Client: My target is a DUF433 domain-containing protein from Ignavibacteria bacterium: MSKVINIDPEIMSGAPVFAGSRVTIKTFFDYLEQGHSIEDFLEGFPSVSREQVLNLLDLARQTLTCKEKLSMIYEDIVR

My starting design is an 84-residue minibinder: NLSKEQRENAEEYLEKILETLRNGSERQKAHVLEDFASAAIVVAKYFDGEGAEEKKKIFDKAAEKFPQLAEKVERVHKAIDERQ

Backbone model:
Amino acid sequence: MSKVINIDPEIMSGAPVFAGSRVTIKTFFDYLEQGHSIEDFLEGFPSVSREQVLNLLDLARQTLTCKEKLSMIYEDIVR
Amino acid sequence: NLSKEQRENAEEYLEKILETLRNGSERQKAHVLEDFASAAIVVAKYFDGEGAEEKKKIFDKAAEKFPQLAEKVERVHKAIDERQ
């Protein structure tokens, strides 16, 4: 099974990356937010697989639709 | 659906976000919330958005605490509203 996210202090100063790459999760979301397609991203960043991208999006969706996880984030913001 | 390993992998990332919000500098907190907002905009484009009110509540609080995020939070609202 392929790992989606890697967090290692030796890679991009500990920024979360797609596992097996040096491509940050931030880069991916910024790219898509700017209006580029998933296909454009995969073409530009060949070290990242389509499976990893689709799994990351599903993880993000699950977090952003989970009231318990959102509540945890909210509580830490207001702290 | 995600495997058990992939869910544990996702929980590691969420814990990093929460740790930053608890213990990070104000700059680090603002950066994490900005990145989370980018994820929310993208997710709204690709999926039906359950929890629209909860998401808006979170990002409104983020903009209250970090006013430099106000424009980004407005974009989150627009992305969520366009999905409806």
């Amino acid at each position: 099974m392929s790992k989606v996210i890697n967090i290692d202090p030796e890679i991009m100063s500990g920024a979360p990356v797609f596992a097996g790459s040096r491509v940050t999760i931030k880069t991916f979301f910024d790219y898509l937010e700017q209006g580029h397609s998933i296909e454009d991203f995969l073409e530009g960043f060949p070290s990242v697989s389509r499976e990893q991208v689709l799994n990351l999006l599903d993880l993000a969706r699950q977090t952003l639709t989970c009231k318990e996880k959102l509540s945890m984030i909210y509580e830490d913001i207001v702290r | 659906n995600l495997s058990k390993e992939q869910r544990e992998n996702a929980e590691e990332y969420l814990e990093k976000i929460l740790e930053t919000l608890r213990n990070g500098s104000e700059r680090q907190k603002a950066h994490v919330l900005e990145d989370f907002a980018s994820a929310a905009i993208v997710v709204a484009k690709y999926f039906d958005g359950e929890g629209a009110e909860e998401k808006k509540k979170i990002f409104d609080k983020a903009a209250e605490k970090f006013p430099q995020l106000a424009e980004k939070v407005e974009r989150v609202h627009k992305a969520i509203d366009e999905r409806q």

Where do they meet?

Consultant: The binder's second helix lies against target Phe29, Leu32, Glu33 and Leu64. Its first and third helices flank the target's Lys69 to Val78 stretch, and the first also reaches the target's N-terminus. All structures and binding changes here are computed predictions, not observations.

Client: What should I expect from mutating the binder with Leu33→Lys and Val42→Leu?

Consultant: Probably much weaker binding, so the start remains our reference, the best design so far. Leu33 originally meets target Ile77, and Val42 sits against target Phe29, Leu32 and Glu33. The mutant cannot be placed reliably; buried charge or crowding could be responsible.

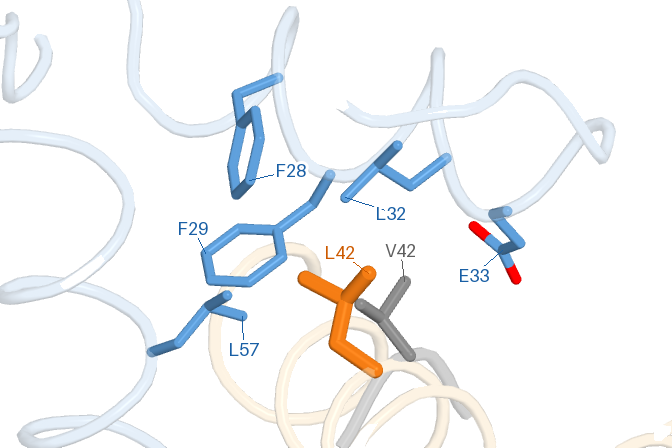
Val42→Leu near target Phe29, Leu32 and Glu33, with the old side chain gray, the new orange and target residues blue. These views use one predicted model apiece and draw its polar contacts as dashes; the text follows the consensus of the predictions, so the two can differ.

Client: Does combining Leu14→Gln, Ile58→Leu and Lys72→Thr gain binding?

Consultant: Yes, a gain is predicted, making this the reference. In helix three, Leu58 keeps target Leu70 and Tyr74 and adds Ile73 and Ile77. Gln14 gives up target Ile73, and Thr72 loses a salt bridge to target Glu33. No single mutation can take the credit.

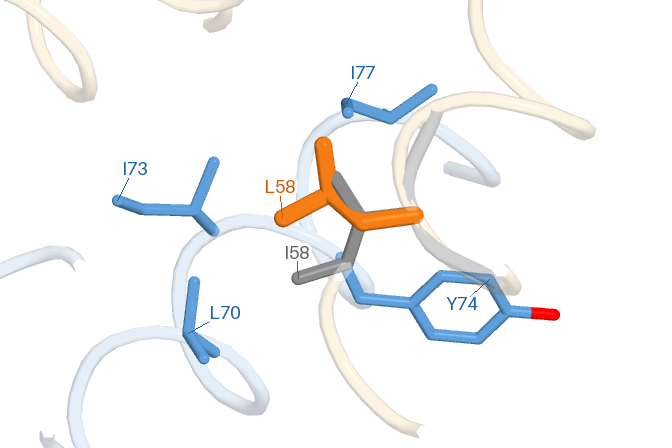
Ile58→Leu among target Leu70, Ile73, Tyr74 and Ile77, with the old binder overlaid.

Client: Would Phe36→Glu compromise the hold?

Consultant: Yes, it likely would. This helix-two ring nestles among target Thr63, Leu64, Leu70 and Ile73, whereas glutamate only grazes Leu64. A charge presumably suits that largely hydrophobic patch poorly.

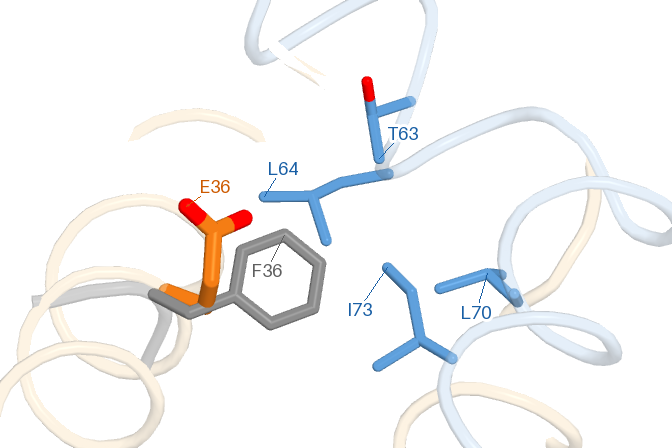
Phe36→Glu beside target Thr63, Leu64, Leu70 and Ile73.

Client: Does Val42→Ala loosen the grip?

Consultant: Yes, the predicted grip is far weaker. Alanine still reaches target Phe29 and Leu32, but not Glu33. Valine's two extra methyl groups probably fill space that alanine leaves empty.

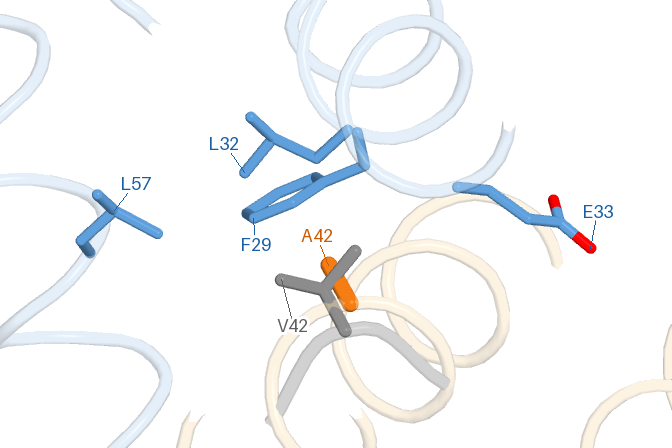
Val42→Ala against target Phe29, Leu32 and Glu33.

Client: Can a mutant with Gln14→Lys, Arg22→Ser and Ile41→Pro out-bind the reference?

Consultant: No, it is expected to fall far short, with no dependable bound arrangement. Lys14 could repel target Lys69, Ser22 cannot keep the salt bridge to target Asp76, and proline may distort helix two beside target Glu33.

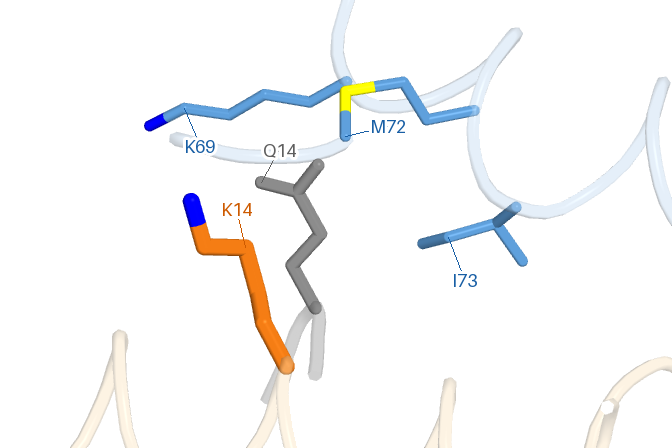
Gln14→Lys near target Lys69, Met72 and Ile73.

Client: Does Phe47→Trp with Glu54→Lys outperform the reference?

Consultant: No, it underperforms in the prediction. The larger ring leaves target Leu57 and Arg61 for Leu64. Position 54 loses target Lys67 and Leu70, perhaps because the lysines repel.

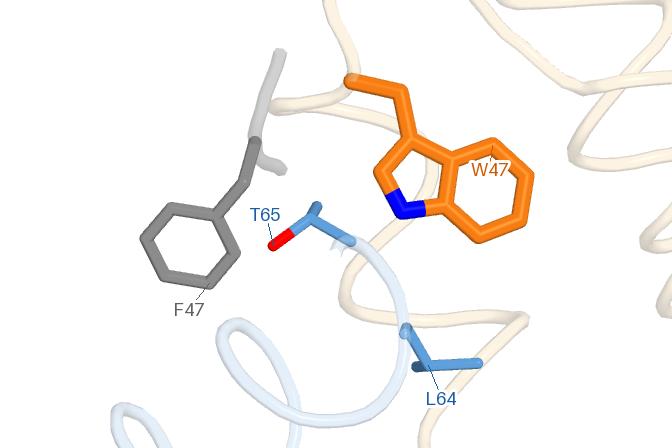
Phe47→Trp by target Leu64 and Thr65, with the old binder overlaid.

Client: What is the expected outcome of Tyr46→Arg?

Consultant: Probably unchanged binding, so tyrosine stays. Its hydrogen bond to the backbone of target Leu32 gives way to glancing contact with Leu32 and His36, suggesting that bond is dispensable.

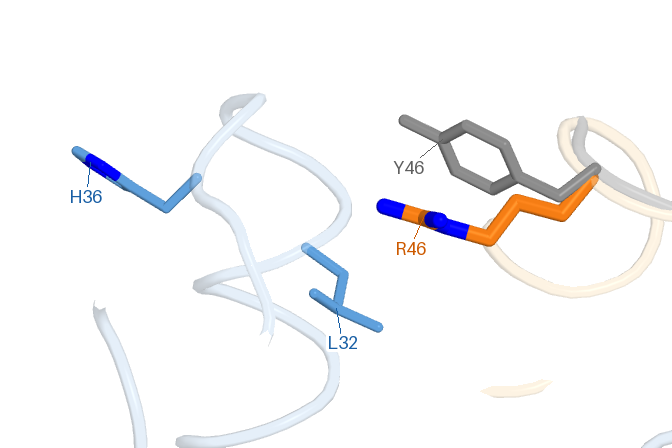
Tyr46→Arg near target Leu32 and His36.

Client: Should Asn9→His with Leu58→Ala count as a gain?

Consultant: No, as a predicted loss. Asn9 rests on target Leu59, which histidine merely brushes. Ala58 keeps target Tyr74 but loses Leu70, Ile73 and Ile77. Thinner packing at either position could explain it.

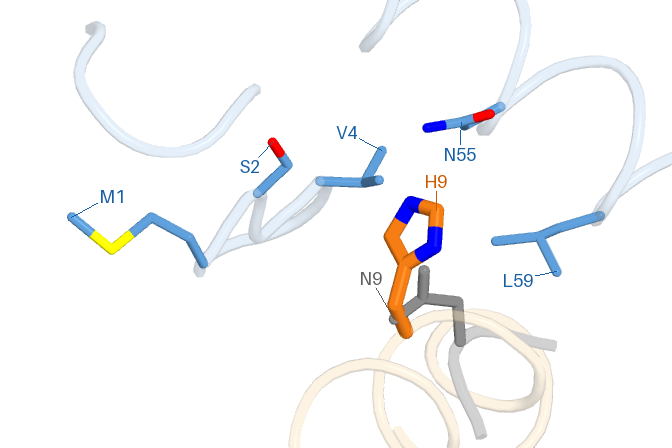
Asn9→His near target Ser2, Val4, Asn55 and Leu59.

Client: Would His31→Tyr, Asp48→Asn and Arg75→Ala weaken the hold?

Consultant: Yes, probably. Position 31 still meets target Ala15, and loop position 48 still skims target Thr65. The clearest change is helix four's lost salt bridge to target Glu33, though its effect isn't isolated.

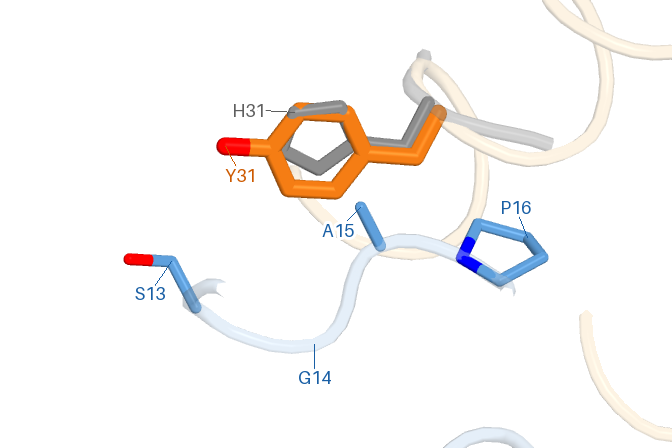
His31→Tyr beside target Ser13, Gly14, Ala15 and Pro16.

Client: Do Leu18→Ala, Glu34→Tyr and Ala62→Phe reduce binding?

Consultant: Yes, modelled binding drops sharply, leaving no trustworthy complex. In the reference, Leu18 covers target Met72, Ile73 and Asp76, Glu34 meets target Lys26, and Ala62 lies near target Ile77. Lost packing and added bulk are both plausible causes.

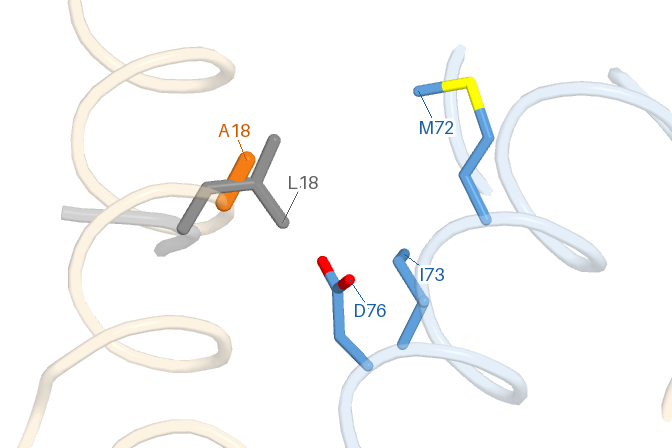
Leu18→Ala near target Met72, Ile73 and Asp76.

Client: Can Gln28→Glu beat the reference?

Consultant: No, a tie is predicted. Glutamine only skirts target Pro9, Ser13 and Gly14, and glutamate only Pro9, so little seems at stake.

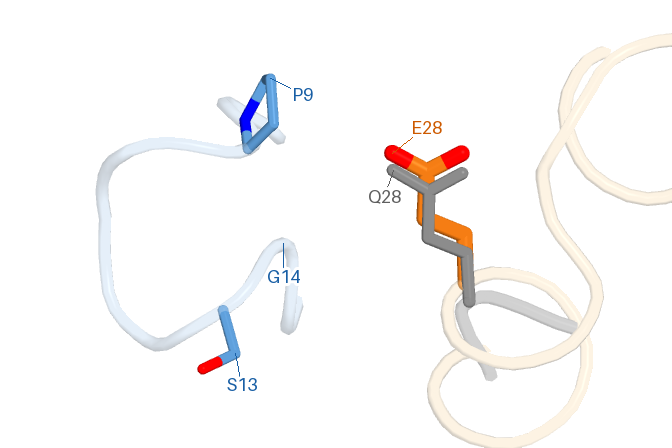
Gln28→Glu near target Pro9, Ser13 and Gly14.

Client: Does Gln14→Leu with Gly51→Phe bind better?

Consultant: Yes, it is predicted to, and it becomes the reference. The restored Leu14 reaches target Met72 and Ile73 besides Lys69. Where the loop glycine made scant contact, Phe51 spreads over target Thr65, Cys66, Lys67 and Leu70. Both plausibly bury more nonpolar surface.

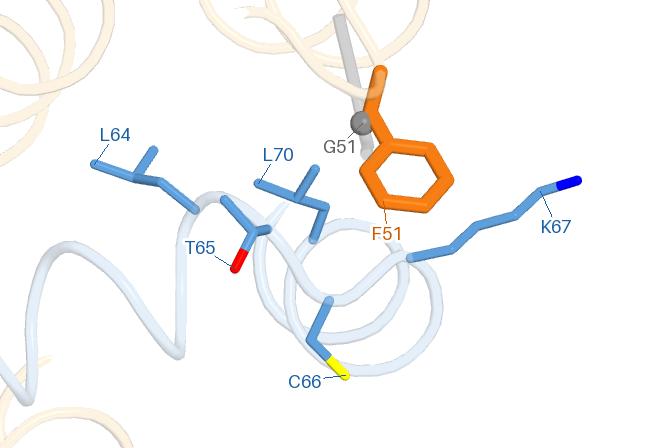
Gly51→Phe against target Thr65, Cys66, Lys67 and Leu70.

Client: What is Ala10→Ile likely to do?

Consultant: Probably leave binding unchanged, so alanine stays. Isoleucine turns helix one's faint contacts with target Leu59 and Gln62 into closer packing, without evident benefit.

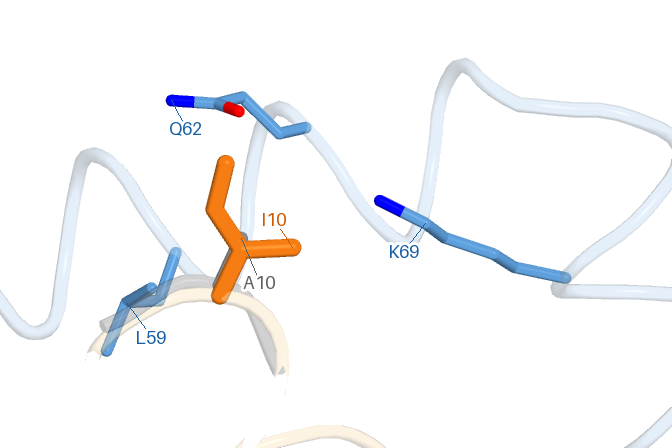
Ala10→Ile near target Leu59, Gln62 and Lys69.

Client: Is Asp35→Ser a gain-of-binding mutation?

Consultant: Yes, computed binding improves, and this becomes the reference. Serine keeps target Pro16 and adds Ile25. A small, neutral side chain probably suits those nonpolar neighbours better than a carboxylate, which is costly to strip of water.

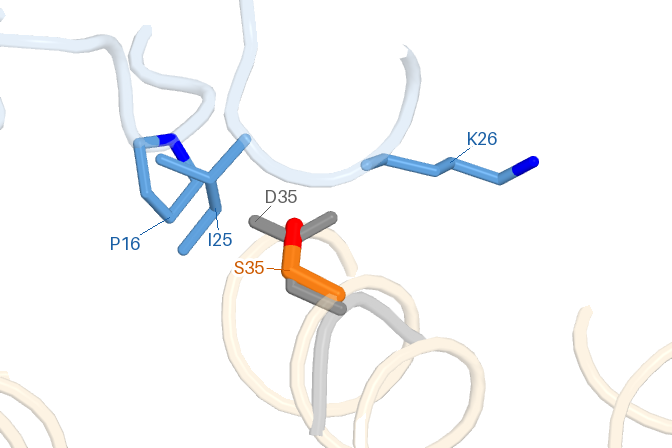
Asp35→Ser beside target Pro16, Ile25 and Lys26.

Client: Would Ala62→Asp compromise binding?

Consultant: Yes, that is likely. Both residues hardly reach target Ile77, so direct contacts don't explain it. Aspartate may destabilize helix three.

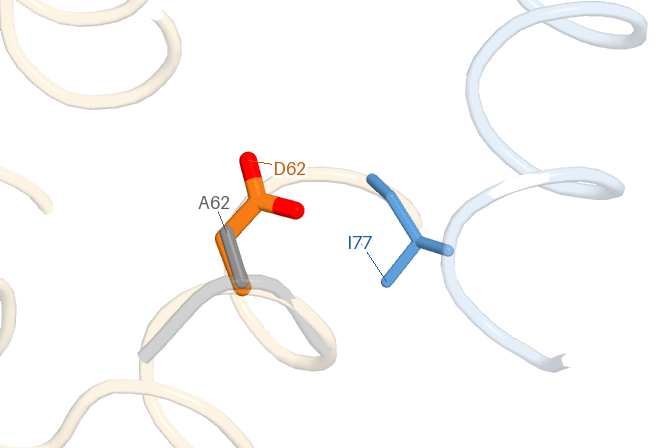
Ala62→Asp near target Ile77.

Client: Do Ala10→Gly and Glu12→Gln lessen the hold?

Consultant: No, the predicted hold is about the same, and neither is kept. Position 10 remains marginal. Gln12 preserves the hydrogen bonds to the backbone of target Val4 and Ile5, which need no charge.

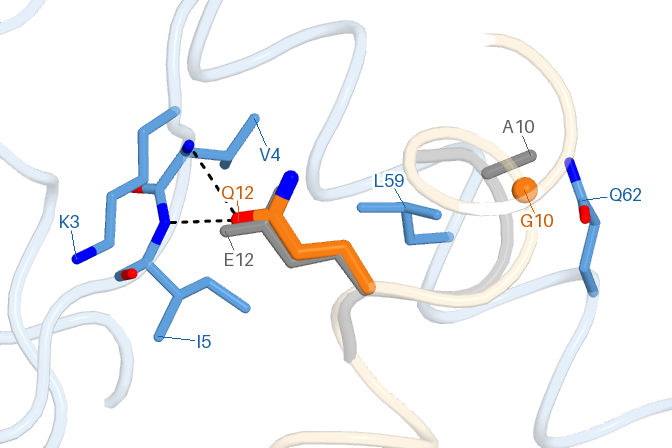
Glu12→Gln and Ala10→Gly near target Val4, Ile5, Leu59 and Gln62.

Client: Can Tyr13→Ala with Leu18→Pro out-bind the reference?

Consultant: No, it is expected to fall short. Position 13 keeps target Ile5 but loses Ile25, Leu59 and Ala60. Pro18 abandons target Met72 and Ile73, and may also kink helix one.

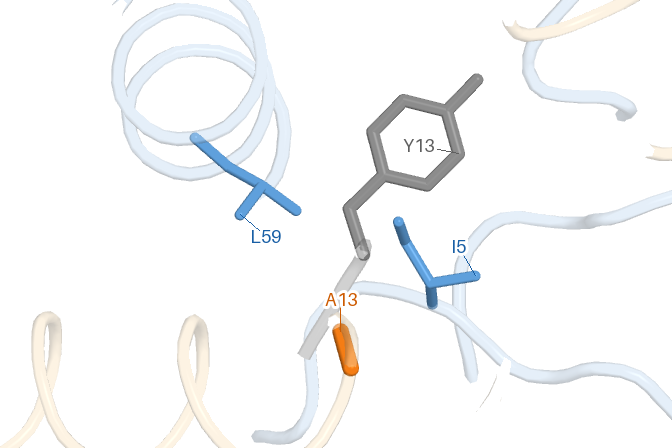
Tyr13→Ala by target Ile5 and Leu59, with the old binder overlaid.

Client: Does Leu58→Val outperform the reference?

Consultant: No, they are predicted to perform alike, so leucine stays. Valine retains target Leu70 and Tyr74 without Ile73 and Ile77, suggesting leucine's extra reach isn't essential here.

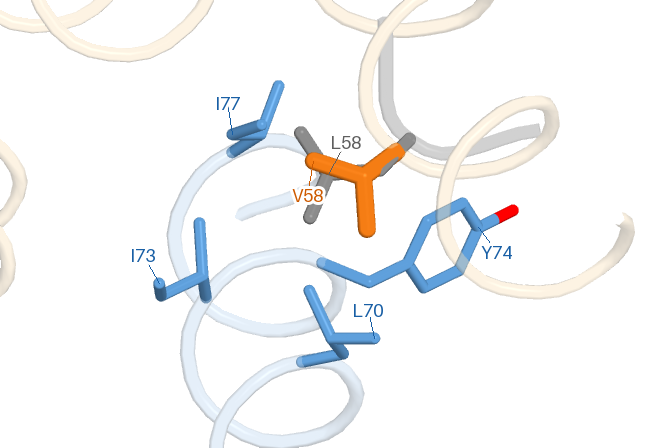
Leu58→Val among target Leu70, Ile73, Tyr74 and Ile77.

Client: What do you expect from Lys61→Tyr with Arg75→His?

Consultant: Probably similar binding, so neither is adopted. Tyrosine covers target Tyr74, Ile77 and Val78, as lysine does. His75 loses the salt bridge to target Glu33 but also removes a positive charge near target Lys26; those effects may cancel.

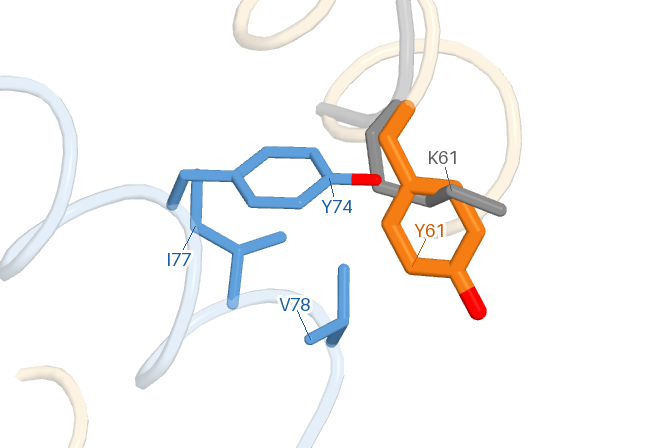
Lys61→Tyr against target Tyr74, Ile77 and Val78.

Client: Which design is best overall?

Consultant: The one carrying Asp35→Ser, Gly51→Phe, Ile58→Leu and Lys72→Thr, with a confidently modelled interface and far better predicted binding than the start: NLSKEQRENAEEYLEKILETLRNGSERQKAHVLESFASAAIVVAKYFDGEFAEEKKKLFDKAAEKFPQLAETVERVHKAIDERQ

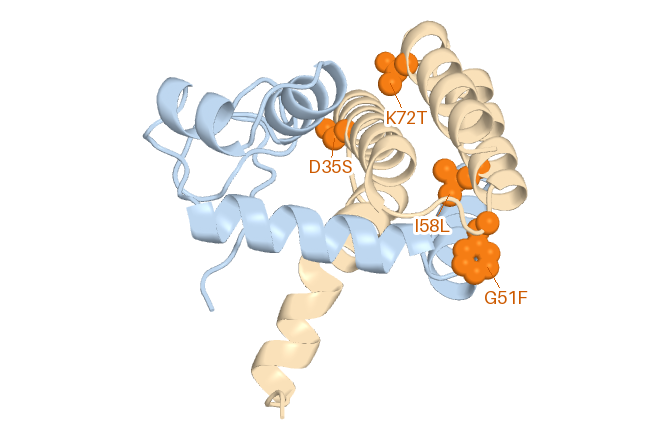
The final complex, with the target pale blue, the binder pale orange and side chains differing from the start as orange spheres.

Client: So what does this target want from a binder?

Consultant: The predictions favor a hydrophobic face centred on helix two. Single mutations give the clearest evidence: Phe36 against target Leu64 and Ile73, Val42 against target Phe29 and Leu32, and a small, neutral Ser35 beside target Pro16 and Ile25.

Combined mutations suggest keeping the binder's leucines at 14 and 18, aromatic rings at 13, 47 and 51, and a branched hydrophobic residue at 58. Binder positions 10, 28 and 46 appear more forgiving.

The predictions argue against negative charge at binder positions 35, 36 and 62, against trimming well-packed side chains to alanine, and, less directly, against proline within the contacting helices.